# Side-chain swaps in a minibinder against a Rubrobacteraceae RNA methyltransferase

The target is an RNA methyltransferase from Rubrobacteraceae.

Target sequence: MISLKRLAKLKQKKYRERERRFLAEGALLVREAPYPPEHLFEDEASVRRLSSLTTPSGPVAVFPFLDLSQEELLRCRDRLALLHGVQDPGNVGTVIRSAHAFGAGVALSRGCADLYNPKTVRATMGSIFRVPLAREVEPPEFLRRAREAGFAPVAAVAAGGASPGSLPAGRLVIVVGSEGSGLPEEVVSACETSVTIPAEAHSLNAAVAASILLYAAYSRVLT

Starting binder sequence: MSEFQKAEKRLKSLSSDDQRMVLNFFVDFLEENKGNIPTDDEGLMQQMLSSFEAALDKLEEIKRQ

Predicted starting complex, target first:
Amino acid sequence: MISLKRLAKLKQKKYRERERRFLAEGALLVREAPYPPEHLFEDEASVRRLSSLTTPSGPVAVFPFLDLSQEELLRCRDRLALLHGVQDPGNVGTVIRSAHAFGAGVALSRGCADLYNPKTVRATMGSIFRVPLAREVEPPEFLRRAREAGFAPVAAVAAGGASPGSLPAGRLVIVVGSEGSGLPEEVVSACETSVTIPAEAHSLNAAVAASILLYAAYSRVLT
Amino acid sequence: MSEFQKAEKRLKSLSSDDQRMVLNFFVDFLEENKGNIPTDDEGLMQQMLSSFEAALDKLEEIKRQ
Repeated sequence: MISLKRLAKLKQKKYRERERRFLAEGALLVREAPYPPEHLFEDEASVRRLSSLTTPSGPVAVFPFLDLSQEELLRCRDRLALLHGVQDPGNVGTVIRSAHAFGAGVALSRGCADLYNPKTVRATMGSIFRVPLAREVEPPEFLRRAREAGFAPVAAVAAGGASPGSLPAGRLVIVVGSEGSGLPEEVVSACETSVTIPAEAHSLNAAVAASILLYAAYSRVLT
Repeated sequence: MSEFQKAEKRLKSLSSDDQRMVLNFFVDFLEENKGNIPTDDEGLMQQMLSSFEAALDKLEEIKRQ
């Protein structure tokens, strides 16, 4: 018999990491999973105990962790987004949803919102189950490995970069930084080129920036 | 102020939940255009701006009920 008290601890990162499991809440979200959950709770009492929502409706499911090694990620897709220090779970989730829409994978640096934070999981709208993901990568090392695998790293910068329409057609890593700090010089230097969205705003929402650039990269595949 | 800056200002004036709704609508509109993506920079940026503005307008429509 499974203890709901024990499973409710998965709302905390410490216990998710220990158990290597996460909670998914919501019928549409759970339905997107290509694998059966390890546990599924639909009854009101269980949902109330496990939910991280103010007004829970369930179901709540338990899944094992889904993330890949960075080596596995580099083999899965020709288009990747690398998020550096994106701390908002909603923005991380939206980028993952965009990657799903445009056939890309996502790497999350240390310092990003936790992939398995319930807010992040919900914000993906089920794309967490479909998008190849790596987390806790070190960007300079990851970008060096990506170059060795034939990827062209492209830094998203506020000014001085090329237009999005000129993104390379081959294997591509689009690197997007935090809204406040942008990308450190070490990370920009690890990229081959830079791209600038001509909005003239260095504070452009990271999810907007990543979505625009993934969309632009998708157009290059079609031509 | 550019049209993208105006759209971003509209976005940032919203609650966190509403911003997330707009971002989801934005991705929906981009996804709908996957079969008709302009090949030139100006057309591409205009389509992205139109999708962003449409996402903001959709939220306002929902809020007006």

All structures and outcomes here are computed by a model, not measured in an assay.

## Q5 to Y and V27 to H

With Q to Y at position 5 and V to H at position 27, the binder is predicted to bind far worse than the start. Y5, in helix 1, settles against target E200, while H27, in helix 2, keeps valine's contact with target R97 but loses S98. The larger, polar ring may fit poorly, though neither swap is tested alone.

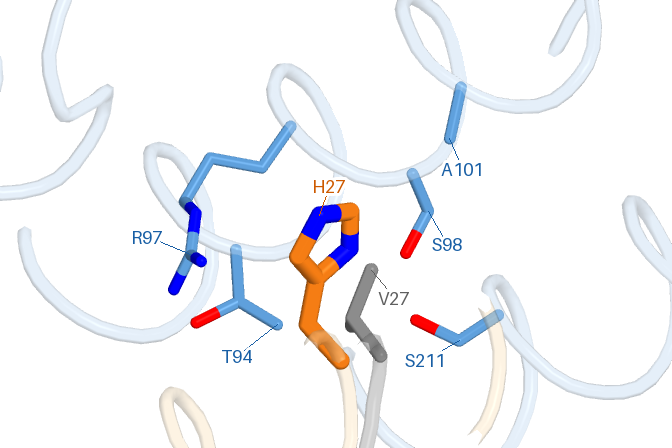
V to H at position 27, with the old side chain gray, the new one orange and target residues, including R97 and S98, blue. Each close-up shows one of several predicted models, with close polar atoms joined by dashes; the discussion ignores those that don't recur across predictions.

## M45 to L

Swapping M to L at position 45, in helix 3, increases predicted affinity, and the swap is kept. Both side chains rest on target P164 and P198, so the less flexible leucine may simply fill this nonpolar site more economically. Elsewhere, binder S2 reaches target E200, and binder K12 loses its hydrogen bond to target S203.

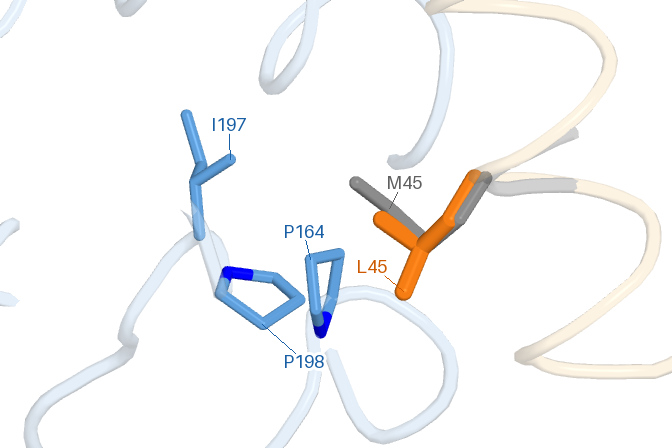
M to L at position 45, with target P164, I197 and P198.

## L30 to R

The variant with L to R at position 30, in helix 2, is far less likely to bind, by the model. Leucine lies against target F102, S211 and Y215, whereas the arginine variant cannot be placed reliably. A long, charged side chain probably does not suit this largely aromatic patch.

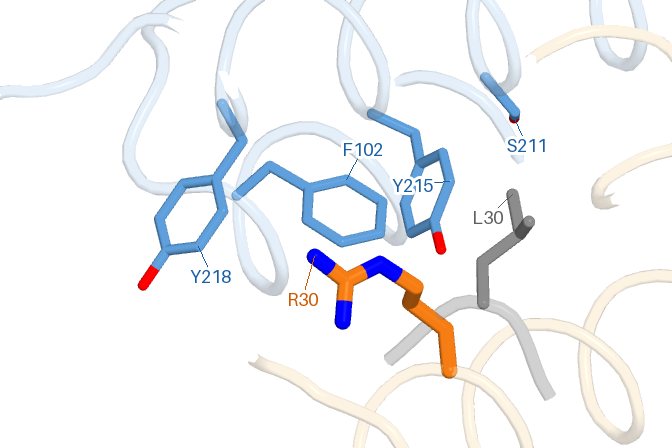
L to R at position 30, overlaid on the earlier design's pose, with target F102, S211, Y215 and Y218.

## E8 to V and L30 to T

Predicted affinity decreases sharply with E to V at position 8 and L to T at position 30. In the best design so far, E8 in helix 1 touches target L204 and hydrogen-bonds to the N205 backbone. Valine's side chain cannot make that bond, and threonine offers less nonpolar surface than leucine. Either could matter, but the model finds no dependable arrangement for this variant.

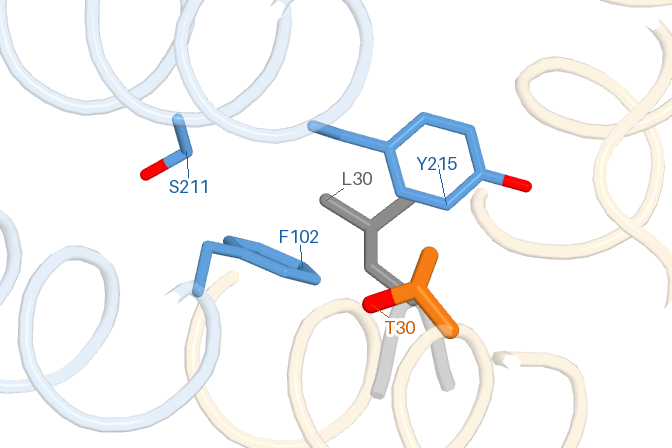
L to T at position 30, with target F102, S211 and Y215.

## E31 to N

Changing E to N at position 31, in helix 2, is expected to give a weaker binder. Contact with target A101 survives, but the neutral amide cannot keep the salt bridge to target R97. That loss may explain the result in this design, even though binder N24 picks up a hydrogen bond to R97.

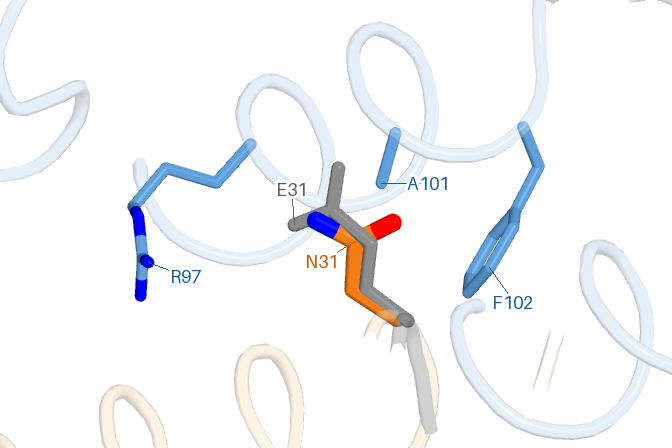
E to N at position 31, with target R97, A101 and F102.

## R20 to Q and F52 to L

The variant combining R to Q at position 20 with F to L at position 52 is predicted to bind better, and both swaps carry forward. In helix 2, R20 only grazes target A123, whereas Q20 meets target G90 and hydrogen-bonds to T94. In helix 3, L52 does not hold phenylalanine's contact with target V208 here. The glutamine contacts are a plausible cause, but the two effects cannot be separated.

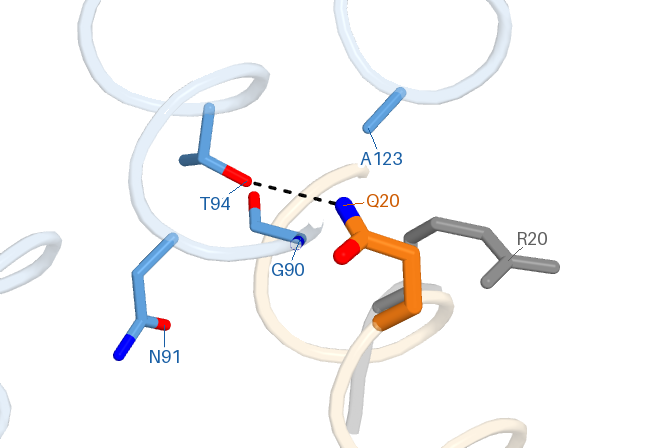
R to Q at position 20, with target G90, N91, T94 and A123.

## V27 to A

With V to A at position 27, predicted affinity decreases. Both residues touch target R97 from helix 2, so the contacts do not explain the drop. Given the earlier histidine variant, valine's intermediate size may suit this spot.

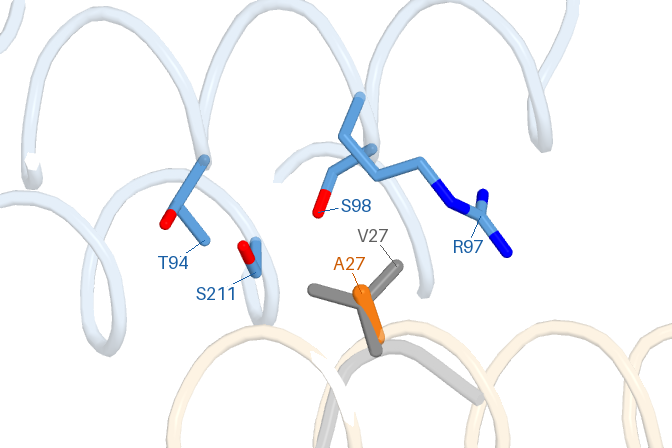
V to A at position 27, with target T94, R97, S98 and S211.

## N36 to W

Swapping N to W at position 36 leaves predicted affinity about the same, so N36 stays. Either residue only brushes target Y215 from the loop between helices 2 and 3, and the large ring apparently finds no surface to cover.

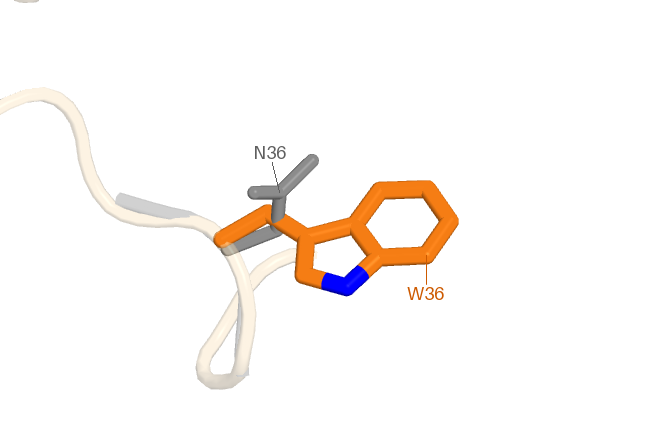
N to W at position 36, with no target residue near enough to draw.

## L30 to F and Q47 to Y

Together, L to F at position 30 and Q to Y at position 47 make the design far less likely to bind, by the model. F30 still reaches target F102 and S211 but not Y215. In helix 3, Y47 gives up glutamine's hydrogen bond and packing with that same tyrosine. Both swaps loosen the hold on Y215, which may account for the large drop.

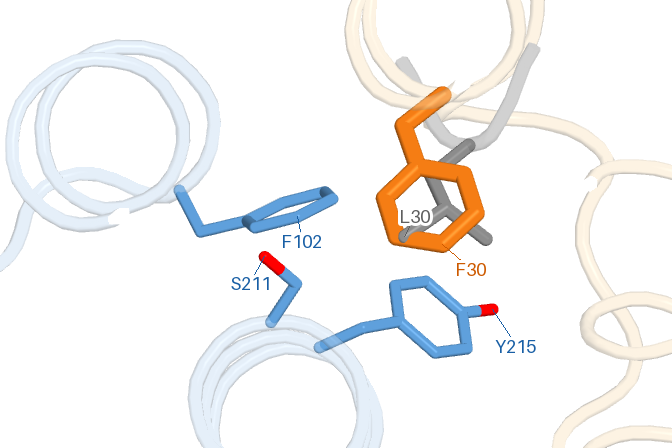
L to F at position 30, with target F102, S211 and Y215.

## E8 to N

The variant with E to N at position 8 is predicted to bind about as well as the best design so far and is not kept. Asparagine preserves the contact with target L204 and the bond to the N205 backbone, and adds one to the S203 backbone. Losses elsewhere, including binder S16's hydrogen bond to target K119, may offset this.

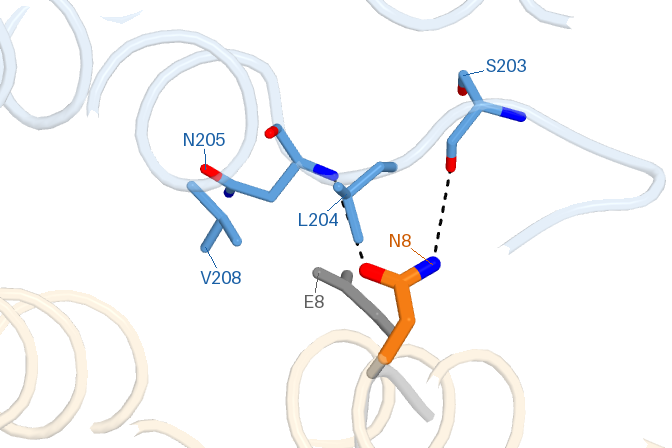
E to N at position 8, with target S203, L204 and N205.

## E31 to V

Predicted affinity is essentially unchanged by V in place of E at position 31, and E31 stays. Glutamate rests on target A101, while valine only skims A101 and F102. Unlike in the asparagine comparison, E31 now has no salt bridge to target R97, so there may be less to lose.

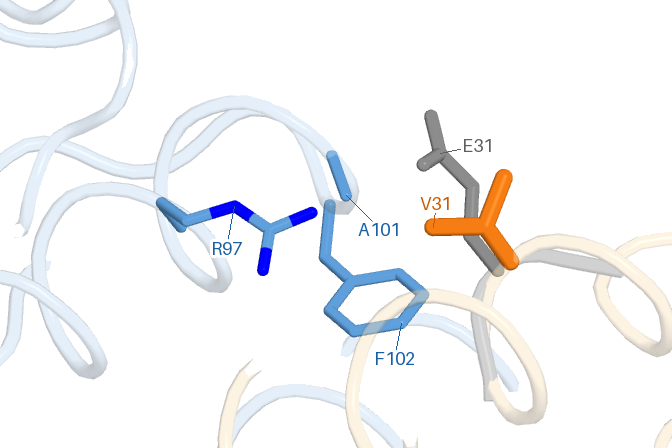
E to V at position 31, with target R97, A101 and F102.

## E8 to D

With E to D at position 8, the variant is expected to be a stronger binder and becomes the best design so far. Aspartate retains the contacts with target L204 and the N205 backbone, and adds packing and a hydrogen bond with H202. The shorter acid may seat helix 1 more snugly against the target's loop, consistent with binder S2 and F4 now reaching target A199 and I197, respectively.

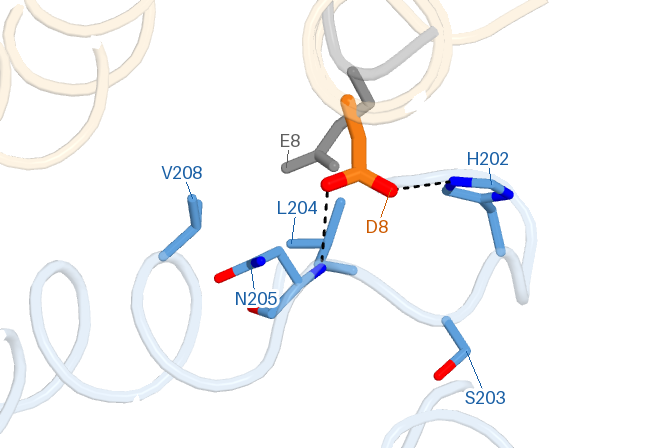
E to D at position 8, with target H202, L204 and N205.

## K9 to E and E31 to D

Pairing K to E at position 9 with E to D at position 31 leaves the design about as likely to bind, by the model, and neither swap is kept. In helix 1, E9 loses most of lysine's contact with target H202, while D31 sits on target A101 as glutamate does. Both changes seem tolerated, although opposing effects could cancel.

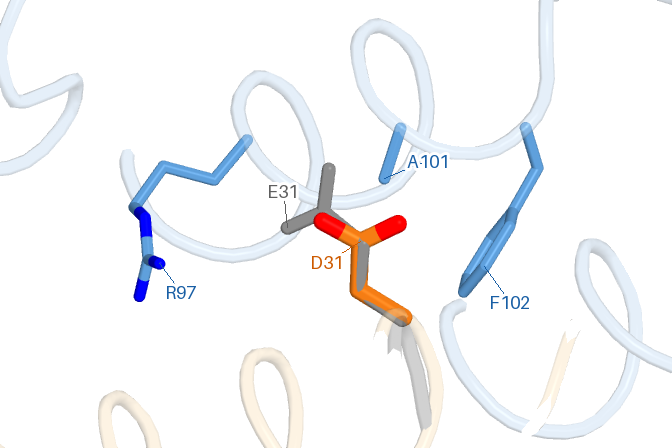
E to D at position 31, with target R97, A101 and F102.

## D8 to T

After a swap of D to T at position 8, the design is predicted to bind worse. The hydrogen bonds to target H202 and the N205 backbone disappear, leaving only glancing contact with S203 and L204. Threonine branches close to the main chain, and its hydroxyl probably cannot reach aspartate's partners.

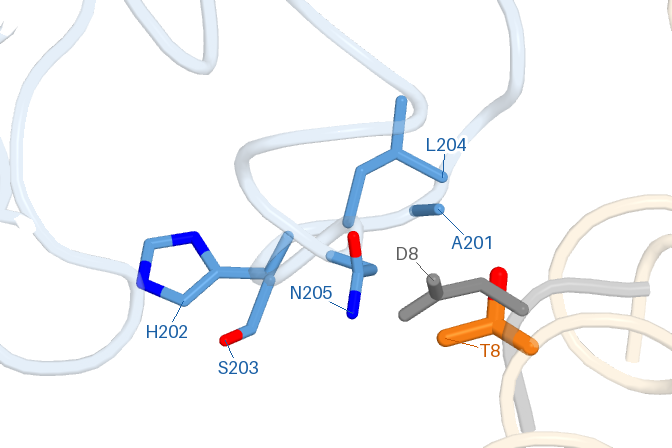
D to T at position 8, with target H202, S203, L204 and N205.

## Q20 to R and L44 to H

A much weaker binder is expected from Q to R at position 20 combined with L to H at position 44. Arginine forfeits the contacts with target G90 and T94. In helix 3, H44 stays against target Y215 and A216 and adds a hydrogen bond to S219, but brings a polar ring to a largely nonpolar contact. Either swap could be responsible.

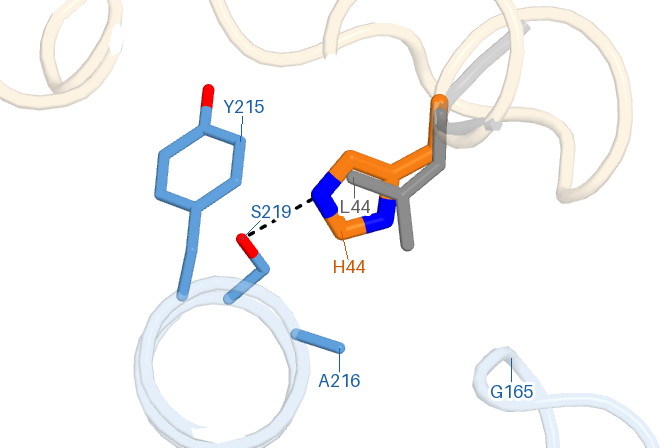
L to H at position 44, with target Y215, A216 and S219.

## M1 to R

Predicted affinity decreases with M to R at position 1, at the binder's N terminus. Arginine lies against target E200, which methionine hardly reaches, but binder S2 loses target A199 and E200, and binder Q5 loses target H202. The new contact, despite pairing opposite charges, may displace more useful ones.

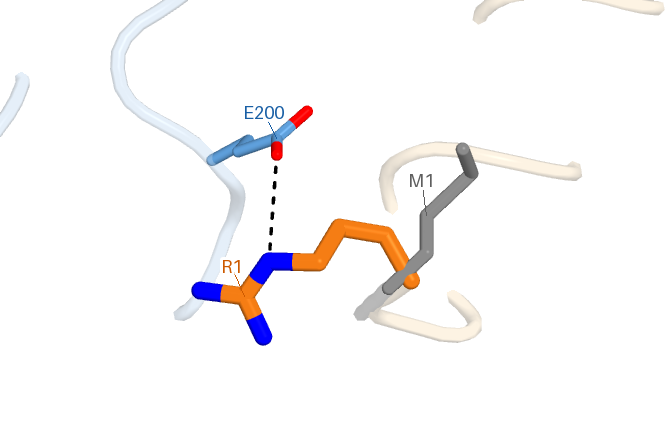
M to R at position 1, with target E200.

## The final design and what the target favors

The best design overall carries E to D at position 8, R to Q at position 20, M to L at position 45 and F to L at position 52. It is predicted to bind far better than the start, and its interface is modelled with confidence.

Final binder sequence: MSEFQKADKRLKSLSSDDQQMVLNFFVDFLEENKGNIPTDDEGLLQQMLSSLEAALDKLEEIKRQ

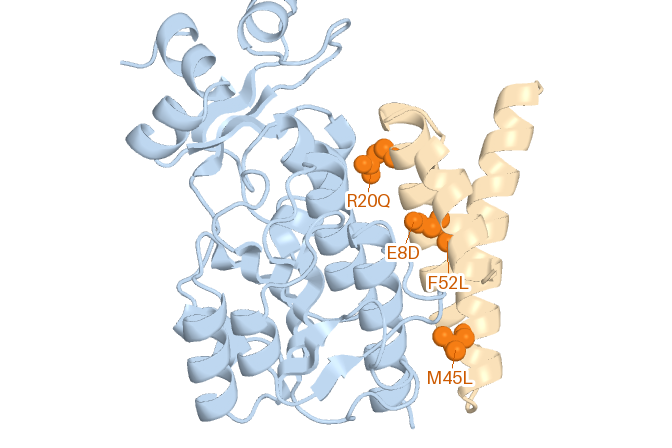
The final complex, with the target pale blue, the binder pale orange and side chains that differ from the start as orange spheres.

The predictions favor medium-sized nonpolar side chains on helices 2 and 3: binder L30 against target F102 and Y215, L45 against the target's P164 and P198, and V27 beside target R97. Binder F4, F26 and M48 also cover target I212, and binder L44 meets target Y215 and A216, though none is varied alone.

Among polar contacts, they favor aspartate at binder position 8, bonding to target H202 and the N205 backbone. Glutamines at positions 20 and 47, bonding to target T94 and Y215, also appear useful, on the evidence of paired swaps only. Binder position 36 tolerates a large ring, and position 31 tolerates valine.

They disfavor arginine at positions 1 and 30, threonine at 8, alanine at 27 and, at least where it costs a salt bridge, asparagine at 31. Above all, they favor keeping L30, since every variant that replaces it is predicted to bind far worse.